The target is a response regulator receiver protein from Chthoniobacter. The site is a patch of helices and loops around an exposed strand, and the binder is a 121-residue nanobody.

Target sequence: MNTNSEHGGRLKVLVVDDEPTILFTLKRILEHAGYEVHTAQSGREGWQTFQQGQWDLVTLDRSMPEMNGEEVAAEIRRVAPKTPIVLITGFTGAVVRTWLFDAILGKPFRPAELLDHLRLVLAKYAQPTQRQVA

Starting nanobody: QVQLQESGGGLEQPGGSLRLSCATSGVFSILDTLGWYRQAPGKQRELVATFDPRGDTDYADFVEGRFTISRDNAKNTVYLQMNGLRPEDTAVYYCHANVRPFGSSEDRDYWGQGTQVTVSS

Modelled complex:
């Protein structure tokens, strides 16, 4: 009995955070769980990297210089509205544009919390949703 | 925590249009659904339209293509554009969200105060 029955190609995750220690930690957790992980160290690099590939999910830090996580998310929604976005932030109580994100994860987090958030968000996108017939 | 505030209701003629707005505030761990419900006097509250973060929408059959749910990312606002209004659309319209709060293993429902839409006969 498999708790995770994924046997095909790995889901591709882009992780964007301007703190190298956070990037390293996120990459290691997600790779151990079987994701193909790519990182970007700024919002601008994250946006550029996003445009150059196909992604199953993106994680974003909120506070990044020049192009913050909300700005990156807004651009992604404009060009790829069906790509799941998870915000990872140390300031969950701050006012954020919540409609940009499928989930918000607070720092600090346990590896299980990160993995649960991604799994729940990805499960929503993997299930058939009713399409409007208008 | 999560707070929803509707506006934009009012009195309209048959065939007219209104745009309802729902301002949102607060944070959540996971967003499941967001949408509009309505309740006419003496009737049960019924779904009008739902919207998930990826842009998929579901509409009640009675909408018949007349209403459109949309969002404005810059304003944390979801809209219901209502065209072709009919007297039977008269109801209080409620913004609704189903989200998982931080620290919870369960989703919870949140409701706005409602905004009255009245279509003259």
């Amino acid at each position: 009995m498999n708790t995770n029955s994924e046997h095909g190609g790995r889901l591709k995750v882009l992780v964007v955070d301007d703190e190298p220690t956070i990037l390293f930690t996120l990459k290691r957790i997600l790779e151990h769980a079987g994701y193909e992980v790519h990182t970007a160290q700024s919002g601008r690099e994250g946006w550029q990297t996003f445009q150059q590939g196909q992604w199953d999910l993106v994680t974003l830090d909120r506070s990044m210089p020049e192009m913050n996580g909300e700005e990156v998310a807004a651009e992604i929604r404009r060009v790829a509205p069906k790509t799941p976005i998870v915000l990872i932030t140390g300031f969950t109580g701050a006012v954020v544009r919540t409609w940009l994100f499928d989930a918000i994860l607070g720092k600090p987090f346990r590896p299980a919390e990160l993995l649960d958030h991604l799994r729940l968000v990805l499960a929503k996108y993997a299930q058939p949703t009713q399409r409007q017939v208008a | 925590q999560v707070q929803l505030q509707e506006s934009g209701g009012g009195l309209e003629q048959p065939g007219g249009s209104l745009r309802l707005s729902c301002a949102t505030s607060g944070v959540f761990s996971i967003l499941d659904t967001l949408g509009w419900y309505r309740q006419a006097p003496g009737k049960q509250r019924e779904l009008v339209a739902t919207f998930d973060p990826r842009g998929d929408t579901d509409y009640a059959d009675f909408v018949e293509g007349r209403f459109t749910i949309s969002r404005d990312n810059a304003k944390n606002t979801v809209y219901l554009q209502m065209n072709g209004l009919r007297p039977e659309d008269t109801a209080v319209y409620y913004c609704h969200a189903n989200v998982r709060p931080f620290g919870s293993s369960e989703d919870r429902d949140y409701w706005g105060q409602g905004t009255q839409v009245t279509v003259s006969s």

All structures and binding outcomes here are computed predictions, not measurements. Numbering is sequential along each chain, with no antibody scheme, and residues are the binder's unless marked as the target's.

Initially, the CDR1 backbone pairs with target I104 and D102, while T24, L31, L34, R71 and N76 gather around target W99.

## Trial 1

Problem: F28 in CDR1 rests against target T98, and R100 in CDR3 grazes target L120. Will F28L with R100L strengthen predicted binding?

Solution: No, predicted binding is far weaker, and the starting design stays. No reliable pose emerges, so contacts cannot show whether losing the ring or the charge matters more.

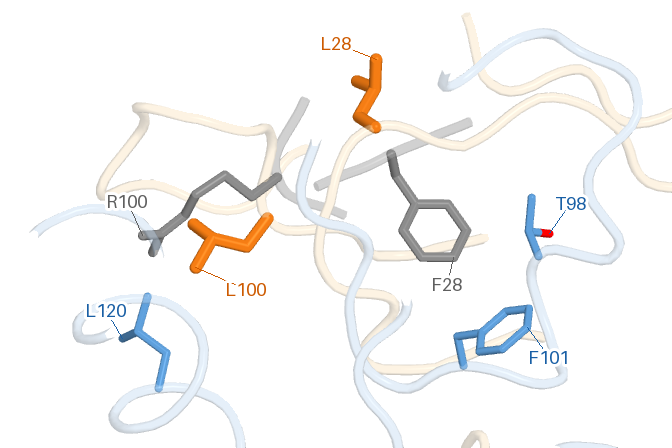
F28L and R100L near target T98, F101 and L120, with old side chains gray, new ones orange and target residues blue. Dashes in these pictures mark polar contacts in a single prediction; the description keeps to bonds found in a majority of the models.

## Trial 2

Problem: In CDR2, P53 brushes target D102, K124 and Y125, while D58 has no stable partner. Do P53S and D58A enhance predicted binding?

Solution: No, it is essentially unaltered, and neither is kept. S53 settles against target K124, but L31 loses its backbone bond to target D102, and F102 leaves target I104. These changes may offset each other.

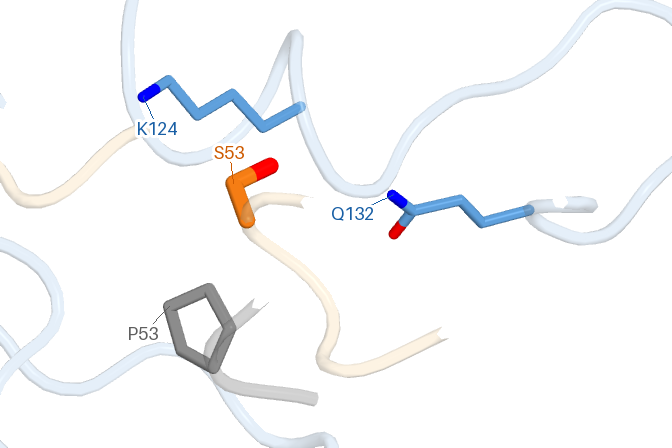
P53S near target K124 and Q132, with the old binder laid onto the new pose.

## Trial 3

Problem: F28 contacts target T98, while S29 pairs with the backbone of target I104 and hydrogen-bonds to target H117. Is F28W with S29H harmful or helpful to the modelled complex?

Solution: Harmful, so both are dropped. The variant cannot be placed reliably. Two larger neighbouring side chains might crowd the backbone pairing.

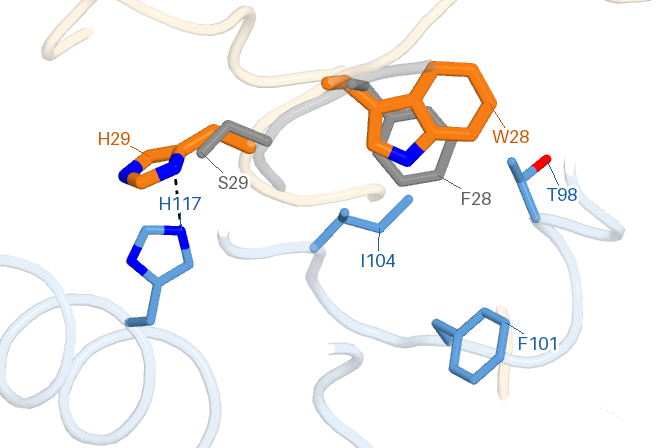
F28W and S29H near target T98, F101, I104 and H117.

## Trial 4

Problem: F28 lies against target T98; in CDR2, D52 skims target T129 and Y59 makes no lasting contact. Are F28L, D52M and Y59F a predicted upgrade?

Solution: No, they are a large downgrade with no dependable pose, and the starting design stays. F28L has now featured in two large losses, which makes it suspect, although it is never tested alone.

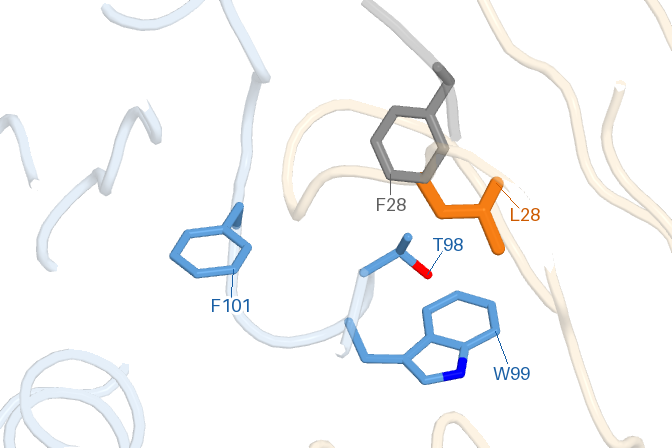
F28L near target T98, W99 and F101, with the variant laid onto the earlier pose.

## Trial 5

Problem: L34 in CDR1 touches target W99, and F102 in CDR3 touches target T92 and I104. Does the variant with L34I and F102L gain or lose predicted affinity?

Solution: It is predicted to gain affinity and becomes the best design so far. I34 retains target W99 and L102 retains target T92, while V27 picks up target I104. R54 gains contact with target K124, though hydrogen bonds from R54 to target Y125 and from L31 to target D102 disappear. The reshaped hydrophobic side chains may fit better, but the credit cannot be divided.

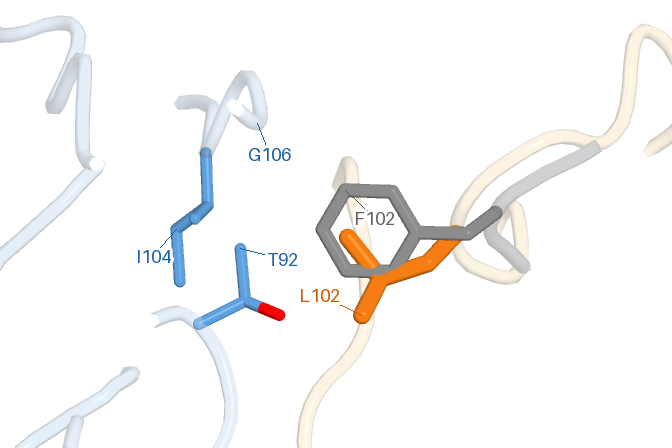
F102L near target T92, I104 and G106.

## Trial 6

Problem: L31 contacts target W99 and bonds through its backbone to target K124; G103 in CDR3 has no regular partner. Does L31I with G103Y favour or disfavour predicted binding?

Solution: The pair disfavours it and is dropped. I31 keeps both contacts and adds backbone pairing with target D102, while Y103 finds no partner. The pose shifts, bringing P53 against target R77, F101 and D102 but costing S29 hydrogen bonds to target I104 and H117. Those losses may outweigh the gains.

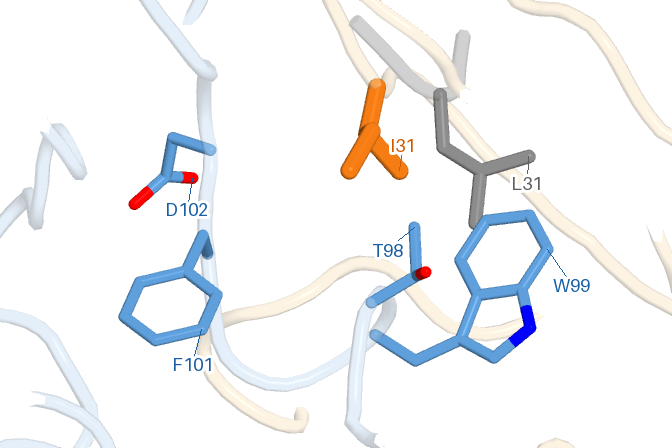
L31I near target T98, W99, F101 and D102.

## Trial 7

Problem: Neither G103 nor S104 in CDR3 consistently touches the target. Will G103Y and S104A let the modelled binder engage more strongly?

Solution: No, it is predicted to engage far less strongly, and neither is kept. Replacing glycine could restrict the loop in this setting, but there is no trustworthy pose to explain the loss.

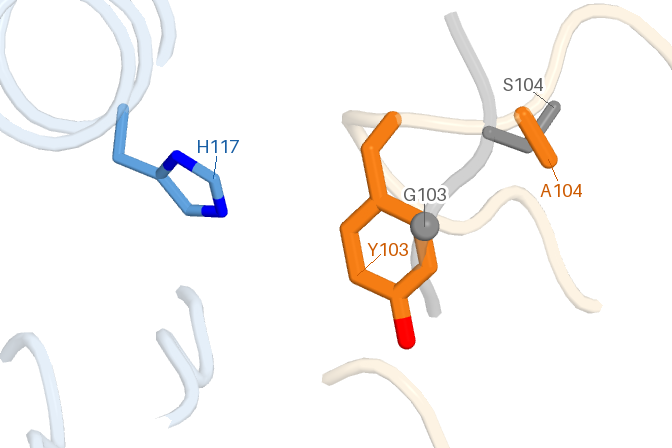
G103Y and S104A near target H117.

## Trial 8

Problem: V99, S104 and S105 in CDR3 all lack stable target contacts. Do V99P, S104A and S105R enhance predicted binding?

Solution: No, they greatly reduce it and are discarded. No clear pose forms. Proline restricts the backbone and removes a hydrogen-bond donor, so it may distort CDR3, though the other mutations could contribute.

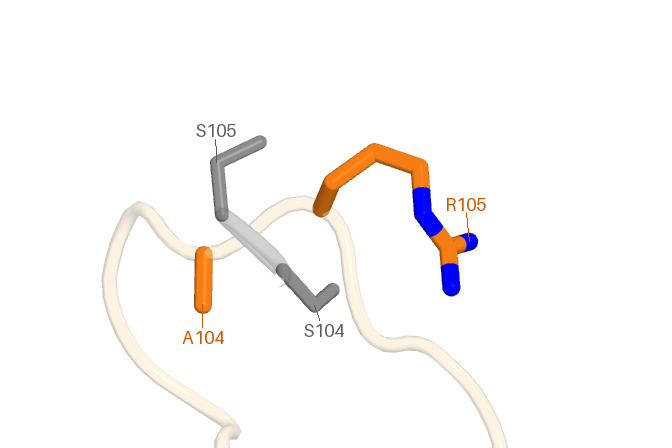
S104A and S105R, with the variant laid onto the earlier pose and no target residue close enough to draw.

## Trial 9

Problem: S29 hydrogen-bonds to target I104 and H117, L31 meets target W99 and K124, and S104 has no stable partner. Are S29G, L31I and S104A harmful or helpful to the modelled complex?

Solution: Helpful, and all three enter the best design so far. G29 gives up serine's side-chain bonds but retains backbone pairing with target I104. I31 keeps leucine's contacts, adding packing against target I104 and a backbone bond to target D102. As the pose shifts, F28 moves from target T98 and W99 to target I104 and G106, and I30 reaches target V121. Glycine may let CDR1 settle more closely along the strand, although no variant isolates it.

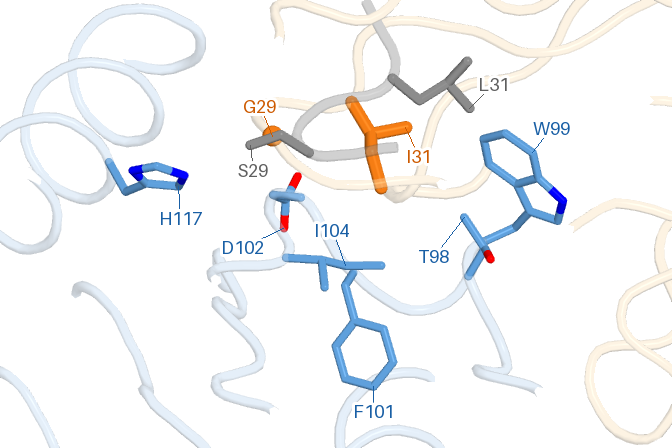
S29G and L31I near target T98, W99, F101, D102, I104 and H117.

## Trial 10

Problem: R54 in CDR2 lies against target Y125 and the like-charged target K82, while R100 contacts target L120. Is R54S with R100F a predicted upgrade?

Solution: No, it is a large downgrade, so both arginines stay. S54 touches only target K82, and F100 has no lasting contact. Lost packing from the long arginine chains probably outweighs any relief of repulsion.

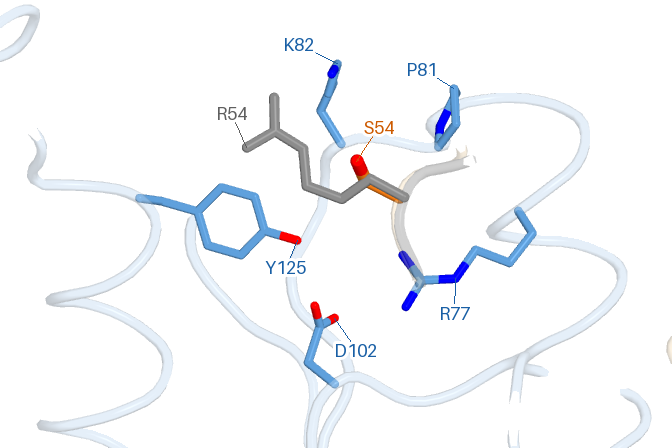
R54S near target R77, P81, K82, D102 and Y125.

## Trial 11

Problem: G29 pairs with target I104, D32 in CDR1 forms a salt bridge with target K124, and F51 in CDR2 touches target W99. Does predicted affinity rise or fall with G29W, D32W and F51L?

Solution: Predicted affinity falls sharply, and none is kept. W29 preserves the pairing and reaches target E113 and H117, but W32 trades the salt bridge for packing, L51 loses target W99, and F28 swings back to target T98. The added bulk seems a poor exchange for charge pairing and aromatic contact.

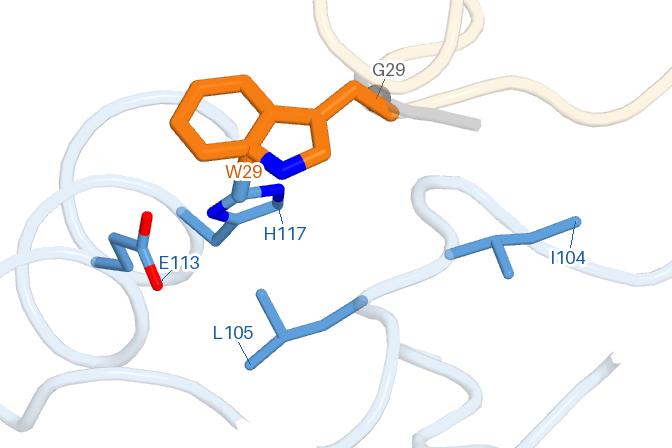
G29W near target I104, L105, E113 and H117.

## Trial 12

Problem: G29 bonds to the backbone of target I104, and I34 rests against target W99. Does G29A with I34Y favour or disfavour predicted binding?

Solution: The pair strongly disfavours it and is dropped. Either enlarged side chain might crowd the interface, but without a credible pose the cause stays open.

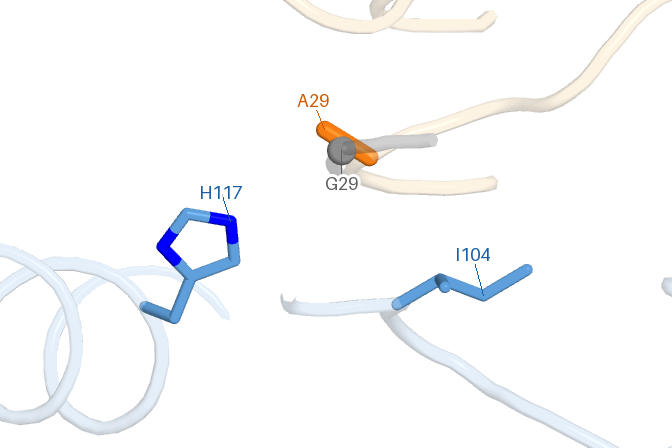
G29A near target I104 and H117.

## Trial 13

Problem: F28 covers target I104 and G106, while I34 contacts target W99. Will F28S and I34Y let the modelled binder engage more strongly?

Solution: No, it is expected to engage about as strongly, and neither is adopted. S28 touches target T92 and I104. Y34 retains target W99 and hydrogen-bonds to target T98, but T24 and I31 lose target W99. Tyrosine can apparently fit, which points toward G29A in trial 12, unless F28S compensates here.

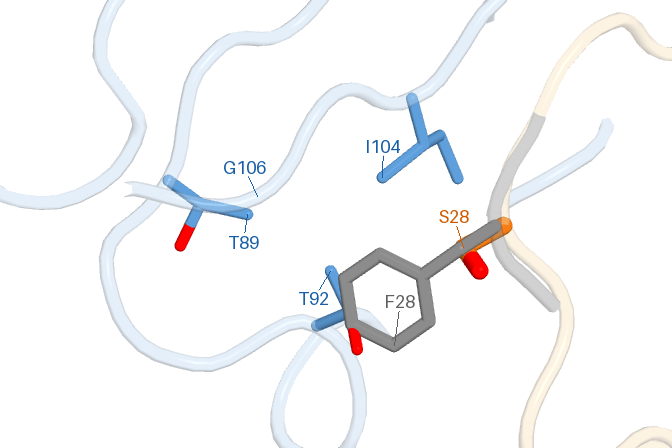
F28S near target T89, T92, I104 and G106.

## Trial 14

Problem: G29 pairs with target I104, D32 bonds to target K124, and D52 grazes target Y125. Do G29D, D32Y and D52S enhance predicted binding?

Solution: No, they greatly reduce it and are discarded. D29 retains its pairing, and S52 has no stable partner. Y32 leans on target K124 without the salt bridge or backbone bond, F28 leaves target I104 and G106, and I30 leaves target H117. Lost charge pairing and a poorer CDR1 fit are plausible causes.

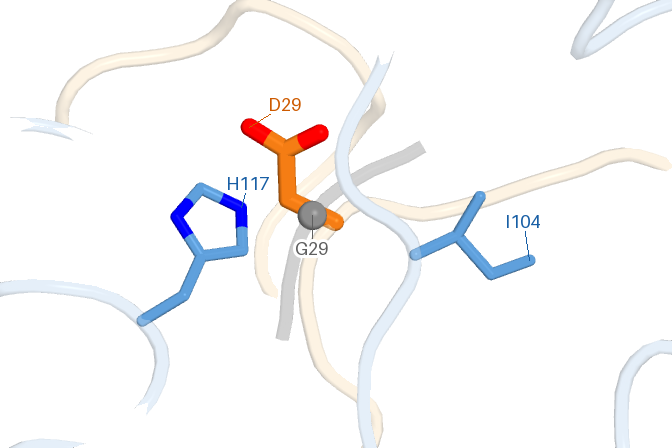
G29D near target I104 and H117.

## Trial 15

Problem: I34 touches target W99, while D56 in CDR2 now lacks a regular partner. Is I34L with D56F harmful or helpful to the modelled complex?

Solution: Harmful, so neither is kept. L34 still meets target W99, and F56 reaches target K82. R71 gains contact with target W99 while framework V78 loses it, and F28 leaves target G106. Altered packing, or removing an acid near a lysine, could be responsible.

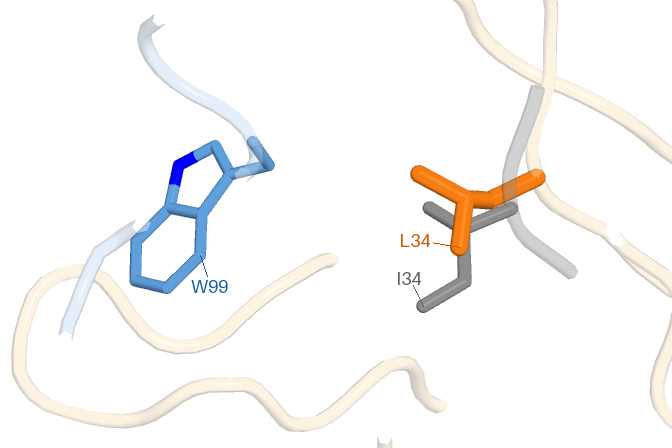
I34L beside target W99.

## Trial 16

Problem: I30 in CDR1 nestles against target H117, L120 and V121, and D32 pairs its charge with target K124. Is I30F with D32Y a predicted upgrade?

Solution: No, it is a downgrade, and both are dropped. F30 exchanges target H117 for target K124, while Y32 keeps only the backbone bond to that lysine. Each variant lacking D32 fares worse, suggesting that the salt bridge matters, though other mutations always accompany its loss.

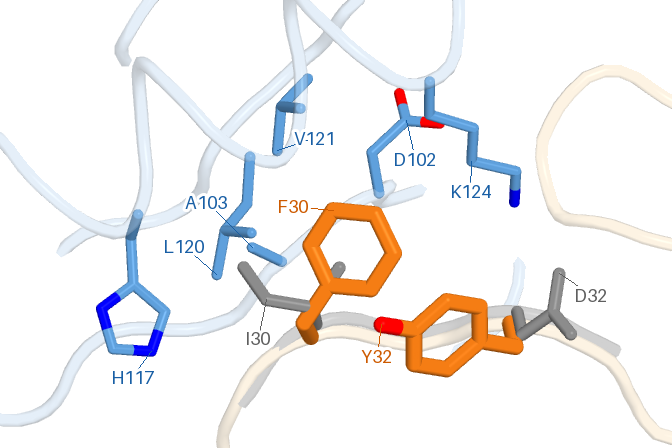
I30F and D32Y near target D102, A103, H117, L120, V121 and K124.

## Trial 17

Problem: P101 and G103 in CDR3 make no persistent target contacts. Does P101E with G103Y favour or disfavour predicted binding?

Solution: The pair favours it, and both are kept. E101 has no stable partner, but Y103 lies against target E113 and hydrogen-bonds to target D116. Since G103Y also appears in two losing variants, its value probably depends on context: removing proline, or the earlier shift in pose, may let tyrosine reach this helix.

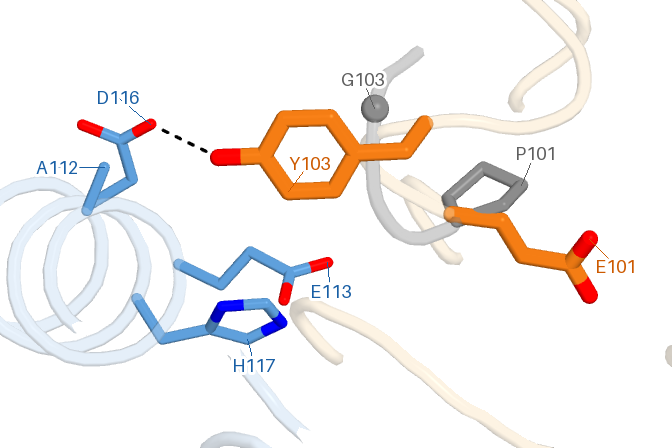
P101E and G103Y near target A112, E113, D116 and H117.

## What this target wants

The best design overall comes from trial 17 and is predicted to bind far better than the start. It carries S29G, L31I, L34I, P101E, F102L, G103Y and S104A.

Final sequence: QVQLQESGGGLEQPGGSLRLSCATSGVFGIIDTIGWYRQAPGKQRELVATFDPRGDTDYADFVEGRFTISRDNAKNTVYLQMNGLRPEDTAVYYCHANVRELYASEDRDYWGQGTQVTVSS

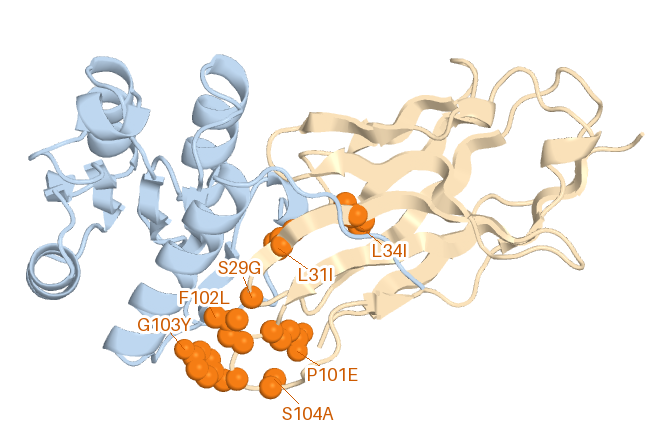
The final complex, with the target pale blue, the binder pale orange and side chains that differ from the start as orange spheres.

The predictions favour a CDR1 whose backbone pairs with target I104 and D102, using glycine at 29 and isoleucine at 31, with F28 lying over the strand. They also favour a largely hydrophobic enclosure for target W99, built from T24, V27, I31, I34, F51, V78 and V99, while framework R71, N73 and N76 supply hydrogen bonds nearby.

Along the helix spanning target E113 to Y125, the preferred side chains are aliphatic at 30 and 102, acidic at 32, a long arginine at 54, and tyrosine at 103 when the loop can deliver it.

Because every trial combines mutations, the cautions are inferences. The predictions argue against enlarging G29, removing the charge of D32, putting leucine at 28 or proline at 99, and shortening F51 or R54.